Side-chain swaps in a nanobody against Trichuris major sperm protein

The target was major sperm protein from the whipworm Trichuris, possibly a single domain of it. The site comprised several strands bearing charged and polar side chains, with adjoining loops and a stretch of helix.

Target sequence: MAAQDEVKTQPDKRFSFNAPYSKDQVYAIRLTDDGPKPVMWTIQSTAPDRIKFSAENGYLPPTESTNVTVTLNPFEFKDGLNDRFNIEWINVPDDGPKAFDMEYMQKCDVIKKKVITIHYNL

Starting nanobody sequence: QVQLVESGGGLVQPGGSLRLSCAASGITLIGNIVGWYRQAPGKQRELVARSLDPSFIIYADSVKGRFTISRDNDKSTVYLQMNSLKPEDTAVYYCNIVKWIDGGTTGIRSWGQGTQVTVSS

Computed backbone of the complex, before any changes:
Amino acid sequence: MAAQDEVKTQPDKRFSFNAPYSKDQVYAIRLTDDGPKPVMWTIQSTAPDRIKFSAENGYLPPTESTNVTVTLNPFEFKDGLNDRFNIEWINVPDDGPKAFDMEYMQKCDVIKKKVITIHYNL
Amino acid sequence: QVQLVESGGGLVQPGGSLRLSCAASGITLIGNIVGWYRQAPGKQRELVARSLDPSFIIYADSVKGRFTISRDNDKSTVYLQMNSLKPEDTAVYYCNIVKWIDGGTTGIRSWGQGTQVTVSS
């Protein structure tokens, strides 16, 4: 049992975009709380100028999932990009907040992370 | 144990510049997240800049192009260069470091005590 990886994602380790890069592309990443406690989560990317999320943070009760829409805006593709998503979360005690609370999350001493590599298919 | 001490805040006119420093002891900066947050009176603390590593830097939209986070690993010091300051940048600025443990999947967050930046005529 992998008790310390409470947030599961689909896709898990690699998120792909596809050529051509001349128009908006719209995909999703699915986040699931696979742990016993609610989580508060955040997501960021290395390329915020061209990669937009429908939500950059949220709250997930145990067993629940959410789809985060990922939009890639047009850009001039260059080989050698090293882009990633970073997902961070904290576990919320049962008597804690019932919605995302940035101040609460910032005050937690212990934080978890997952990094997803972005691949640009040619 | 990690200790963070901010300095470099002060009173500055609009359009001016300040450079904040955060001296970290008890930690190397390499491999760890460093960042700056700010809190204005009556508002929530908000992200200003965060460097997960030198190639993964995040800025708040309100400061992009004006502020630059950097680090000097040899001096264990995190910097925030603030240019083109506006009255809305007035806040207490806090240094933040996340130290990764357990093979890099669990982080322990530490905060400094803050330094006041005031932008007014």

All structures and outcomes here were computed, and none was measured. Residues are numbered sequentially along each chain, without an antibody numbering scheme.

At the start, the binder's CDR2 loop lay against target residues Gln44 to Thr46, Arg84, Asn86 and Glu88, while CDR3 ran alongside target Asp109 to Lys113. Each mutant was made from, and compared with, the best design so far, called the parent.

The first mutant was Ile30Ser/Ser55Asp. Binder Ile30, in CDR1, had no lasting target contact, and Ser55, in CDR2, hydrogen-bonded to target Arg84. For this binder, the pair was predicted to help binding, and it was kept. Asp55 formed a salt bridge with Arg84, Ser30 stayed unengaged, and the binder's framework Gln44 gained a hydrogen bond to target Glu103. Charge pairing may have contributed, although neither swap was tested alone.

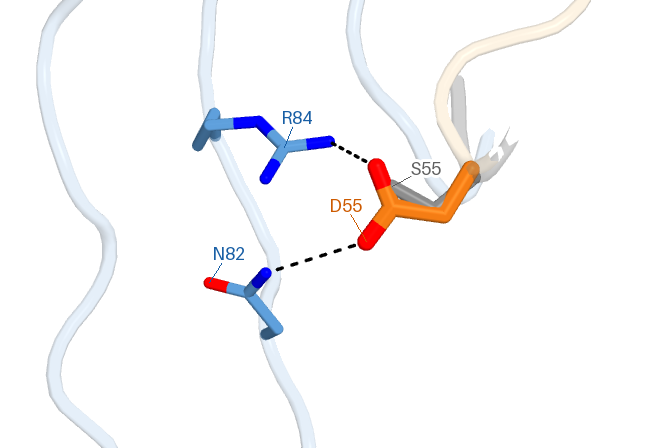
Ser55Asp beside target Asn82 and Arg84, with the old side chain gray, the new one orange and target residues blue. In every panel, a dashed line is a polar contact in that particular model; the text follows the consensus of the predictions, so the two can differ.

Leu52Pro/Val98Ile changed a CDR2 leucine resting on target Asn86 and a CDR3 valine grazing target Ile111. The binder showed a predicted loss in affinity relative to the parent. Ile98 settled against Ile111, but Pro52 hardly reached Asn86, and the bridge from binder Asp55 to target Arg84 disappeared. Proline, which restricts the backbone, may have distorted CDR2.

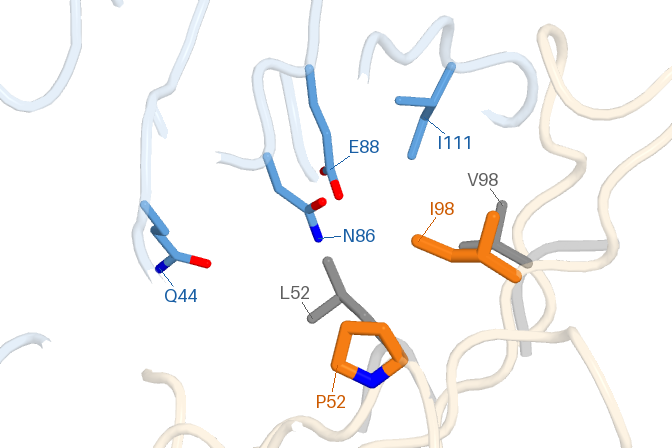
Leu52Pro/Val98Ile with target Gln44, Asn86, Glu88 and Ile111.

Next came Ile33Thr/Asp55Ser/Thr106Ile. In the parent, Ile33 of CDR1 brushed target Glu88, Asp55 paired with target Arg84, and Thr106 of CDR3 lay against target Lys112. This variant gained affinity in the model and became the parent. Thr33 had no stable contact, Ser55 again hydrogen-bonded to Arg84, and Ile106 only skimmed target Val110 and Ile111. These lighter contacts did not explain the gain, though a new hydrogen bond from the backbone of binder Gly104 to target Lys113 may have helped.

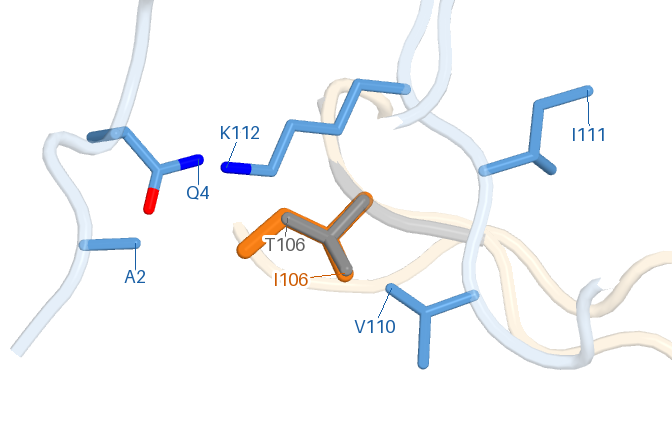
Thr106Ile near target Val110, Ile111 and Lys112.

Thr105Leu/Ile108Pro altered CDR3, where Thr105 shared a backbone hydrogen bond with target Lys113 and Ile108 lightly touched target Asp109 and Val110. Predicted affinity was greatly reduced. The binder could not be placed reliably, so its new contacts were unknown. Proline lacks a backbone amide hydrogen and suits strands poorly, so it may have upset the loop's strand-like pairing with the target.

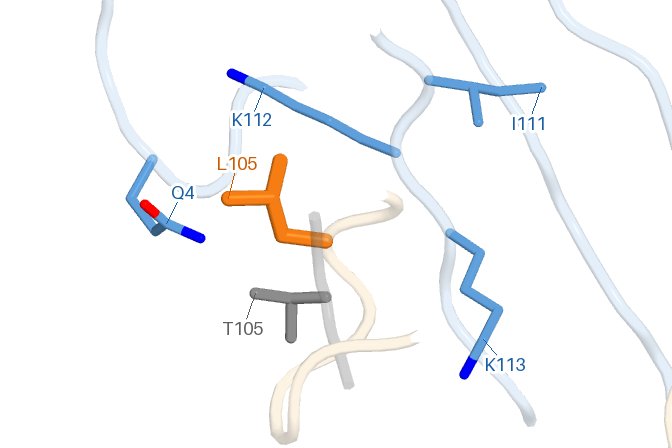
Thr105Leu, laid onto the parent's pose, with target Gln4, Ile111, Lys112 and Lys113.

Phe56Trp/Thr105Ile replaced the same threonine and a CDR2 ring lying across target Gln44, Ser45, Thr46, Arg84 and Asn86. Computed affinity worsened. Ile105 preserved the backbone bond, while Trp56 added a hydrogen bond to the backbone of Ser45 but no longer pressed against target Gln44. The larger ring perhaps fitted this surface less well.

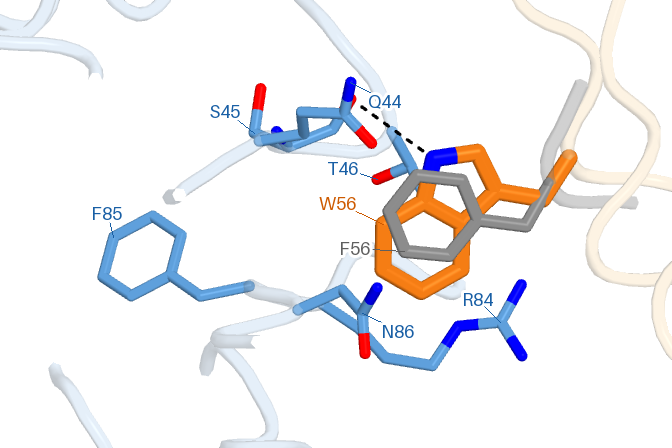
Phe56Trp among target Gln44 to Thr46 and Arg84 to Asn86.

Arg50Leu/Asp53Glu involved the CDR2 salt bridges, from Arg50 to target Glu88 and from Asp53 to target Arg84. These swaps were predicted to hinder binding severely. Leu50 only grazed target Asn86 and Glu88, and Glu53 found no steady partner despite keeping its charge. Binder Gln44 and Ser55 also lost their hydrogen bonds, and binder Phe56 left Asn86. The salt bridges probably helped position the whole loop.

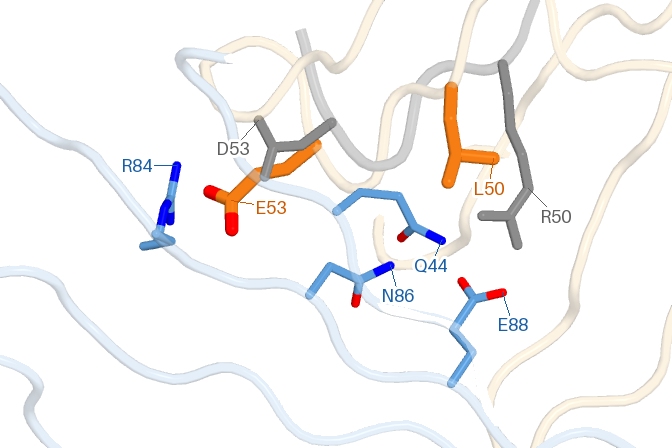
Arg50Leu/Asp53Glu with target Gln44, Arg84, Asn86 and Glu88.

In Thr105Ile/Gly107Glu, the original CDR3 residues bonded backbone to backbone with target Lys113 and Ile111, respectively. After these swaps, the binder was expected to show a large loss in affinity. No dependable arrangement of the complex emerged. Because Ile105 had preserved its backbone bond earlier, suspicion fell on Glu107, which put a charged side chain where the two chains ran close together.

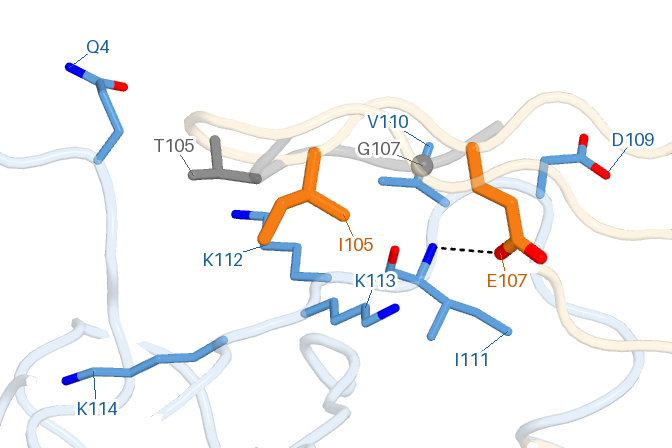
Thr105Ile/Gly107Glu alongside target Asp109 to Lys114.

Val98Ile/Ile106Thr revisited two CDR3 residues in light contact, Val98 with target Ile111 and Ile106 with target Val110 and Ile111. The variant gained predicted affinity and was carried forward. Ile98 packed against Ile111, Thr106 returned to target Lys112, and binder Arg50 added a hydrogen bond to target Gln44. Isoleucine's extra carbon plausibly improved the hydrophobic fit, but its share could not be separated from the threonine's.

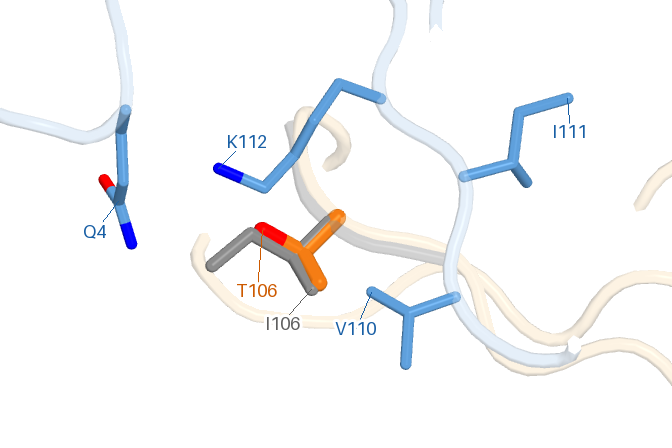
Ile106Thr with target Gln4, Val110, Ile111 and Lys112.

Thr105Asp/Thr106Trp/Arg109Phe changed the threonines contacting target Lys113 and Lys112, together with Arg109 of CDR3. That arginine lay against target Gln106 and Asp109 and hydrogen-bonded to the target backbone at Gln106, Cys108 and Asp109. Modelled affinity was sharply reduced. The binder's position became uncertain, leaving no contacts to interpret. Phenylalanine's inability to donate side-chain hydrogen bonds was one possible cause.

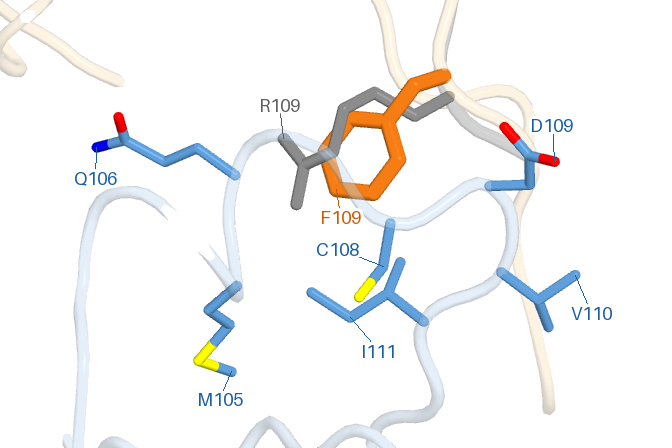
Arg109Phe near target Met105, Gln106, Cys108 and Asp109.

Leu52Lys/Arg109Val exchanged that arginine again, along with the leucine on target Asn86. Predicted affinity worsened greatly. Val109 retained its backbone bond and packing with target Asp109 but lost target Gln106 and Cys108, while Lys52 sat near target Lys113. Binder Arg50 also parted from target Gln44, and binder Trp100 from target Lys112. Repulsion between lysines and valine's short reach probably both counted.

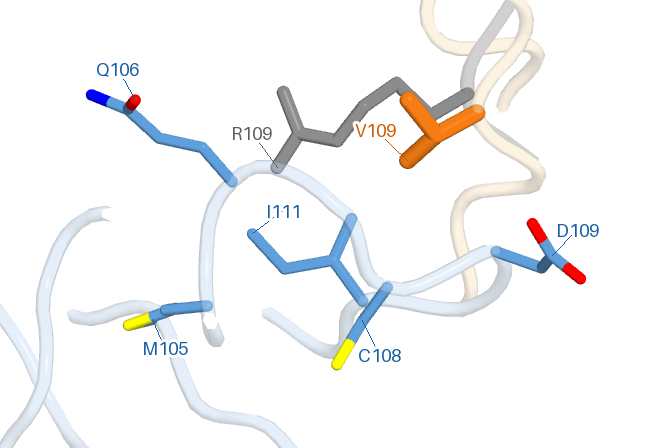
Arg109Val with target Met105, Gln106, Cys108, Asp109 and Ile111.

Leu52Glu/Ser55Gly/Thr105Ile replaced residues that contacted target Asn86, Arg84 and Lys113, respectively. In the model, the combination strongly hindered binding. Ile105 kept its backbone bond, but Glu52 lay near the negative target Glu88, and Gly55 made no lasting contact. The salt bridge of binder Asp53 vanished, as did hydrogen bonds from binder Arg50 and Gly104. Position 52 apparently met a like charge whichever sign it carried.

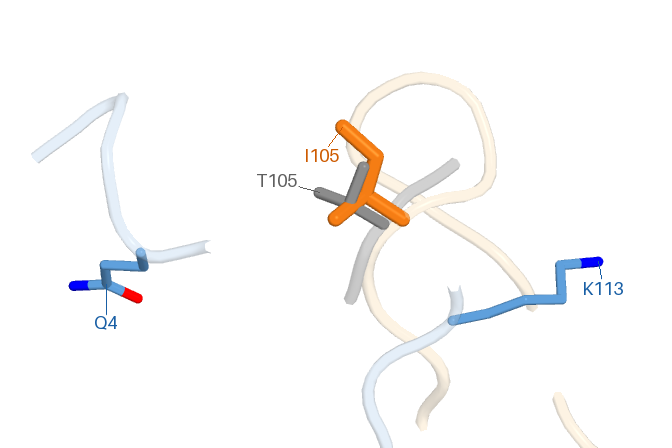
Thr105Ile beside target Gln4 and Lys113.

Trp100Asp/Arg109Tyr changed the CDR3 tryptophan covering target Ile111 to Lys113 and the arginine reaching target Gln106, Cys108 and Asp109. The binder showed a steep computed loss in affinity relative to the parent. It had no trustworthy placement on the target. Presumably a small, charged aspartate could not replace the broad ring, nor tyrosine the arginine's hydrogen bonding.

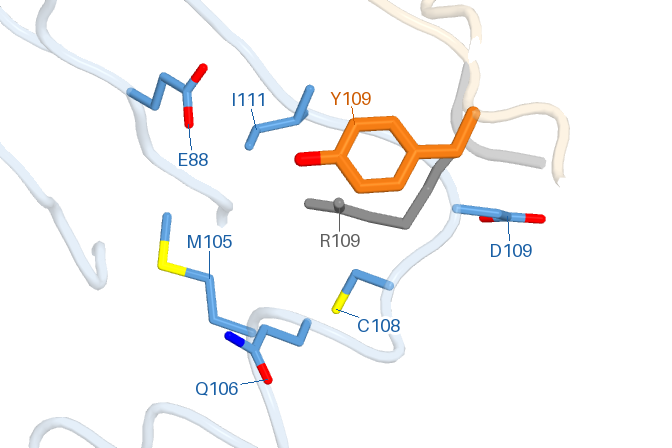
Arg109Tyr near target Glu88, Gln106, Cys108 and Asp109.

In Leu52Pro/Ile58Val/Asp102Glu, the original CDR2 residues rested on target Asn86 and Gln44, and Asp102 of CDR3 brushed target Gln4. This variant was predicted to lose much affinity. Val58 held its contact, Pro52 again scarcely met Asn86, and Glu102 had no steady partner. Binder Thr106 gained a hydrogen bond to target Lys112, while binder Gly104 lost its own to target Lys113. Proline was again a plausible, unisolated cause.

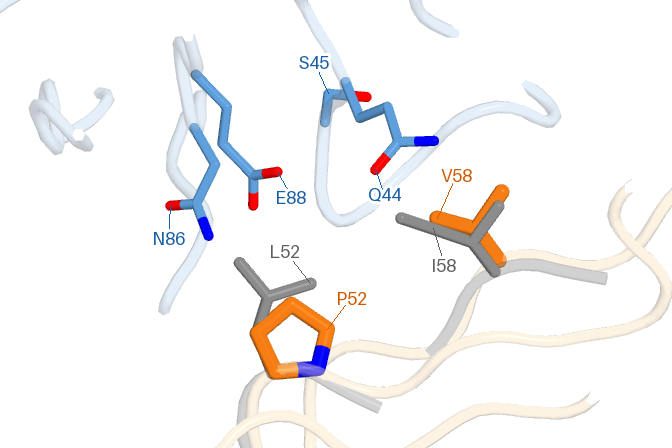
Leu52Pro/Ile58Val with target Gln44, Ser45, Asn86 and Glu88.

Ile98Gln/Gly107Leu altered two partners of target Ile111, one through side-chain packing and the other through the backbone. Expected affinity was much reduced. The complex could not be modelled with confidence, as had happened with Glu107. Position 107 may have lacked room for a large side chain, although polar Gln98 could also have weakened the hydrophobic contact.

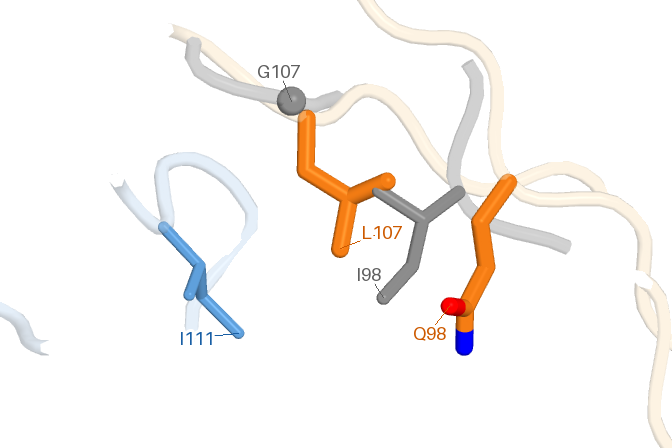
Ile98Gln/Gly107Leu around target Ile111.

Arg50Asn/Ser55Gly replaced the arginine bonded to target Gln44 and Glu88 and the serine bonded to target Arg84. Computed affinity worsened. Asn50 made no persistent contact, and Gly55 only skimmed target Thr46 and Arg84. The shorter residues seemed unable to reach the polar partners of the originals.

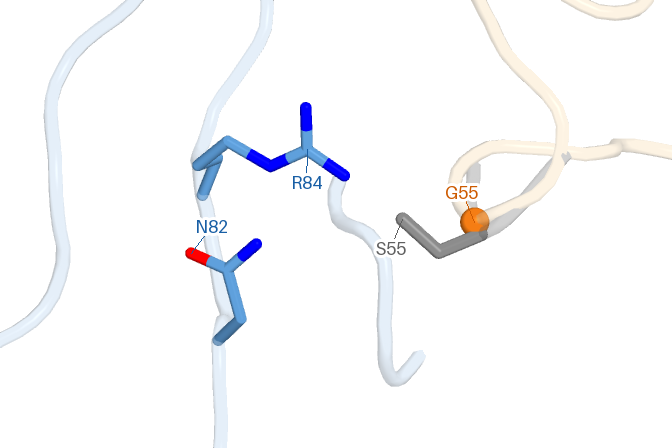
Ser55Gly beside target Asn82 and Arg84.

Leu52Ile/Phe56His changed the leucine on target Asn86 and the ring spanning target Gln44 to Thr46 and Arg84 to Asn86. The pair was predicted to hinder binding markedly. Ile52 just reached Arg84 and Asn86, while His56 hydrogen-bonded to Arg84 but lay against only Thr46 and Arg84. Binder Gln44, Ser55 and Gly104 lost their hydrogen bonds. A smaller, more polar ring and a differently branched neighbour probably covered the surface less well.

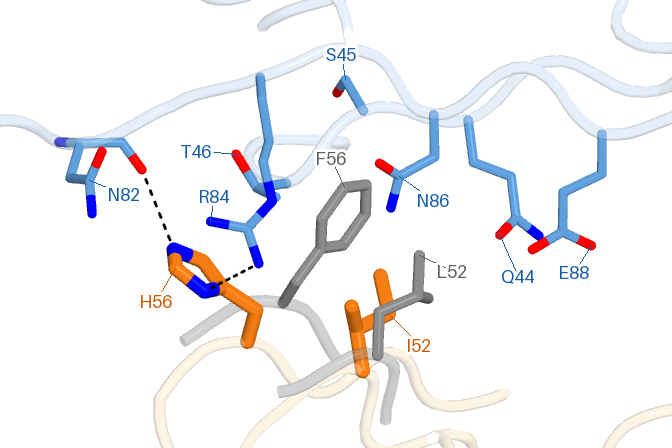
Leu52Ile/Phe56His with target Gln44 to Thr46, Arg84 and Asn86.

The best design overall was the parent produced by Val98Ile/Ile106Thr. Because positions 55 and 106 had reverted, it differed from the start only by Ile30Ser/Ile33Thr/Val98Ile. It was predicted to bind far better than the starting nanobody, with a confidently modelled interface.

Final sequence: QVQLVESGGGLVQPGGSLRLSCAASGITLSGNTVGWYRQAPGKQRELVARSLDPSFIIYADSVKGRFTISRDNDKSTVYLQMNSLKPEDTAVYYCNIIKWIDGGTTGIRSWGQGTQVTVSS

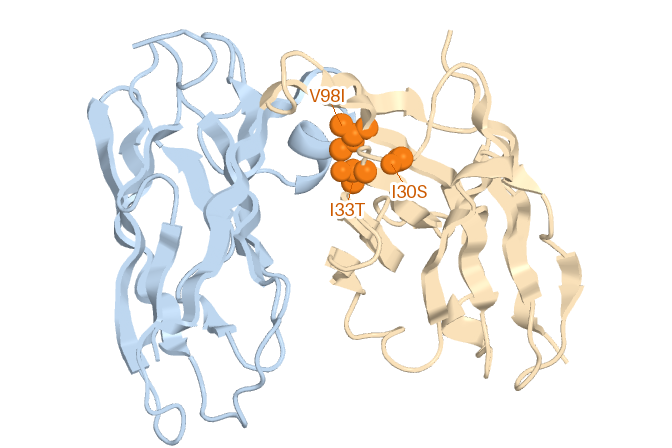
The final complex, with the target pale blue, the binder pale orange and side chains that differ from the start as orange spheres.

Against this target, the predictions favored a CDR3 whose backbone paired with target Asp109, Ile111 and Lys113. That loop did best with glycine at 107, hydrophobic Ile98 and Trp100 against target Ile111, and Arg109 donating hydrogen bonds to the target backbone. In CDR2, they favored positive Arg50 facing target Glu88, negative Asp53 and a small polar residue at 55 facing target Arg84, uncharged leucine at 52 and phenylalanine at 56. The binder's framework added Tyr37 and Trp111 against target Gln106, Gln44 bonded to target Glu103, and Lys64 paired with target Asp49.

Since every mutant combined swaps, the individual preferences remained inferences. The predictions argued against proline at binder position 52 or 108, either charge at 52, bulk at 107, tryptophan or histidine at 56, and giving up Arg50, Asp53, Trp100 or Arg109.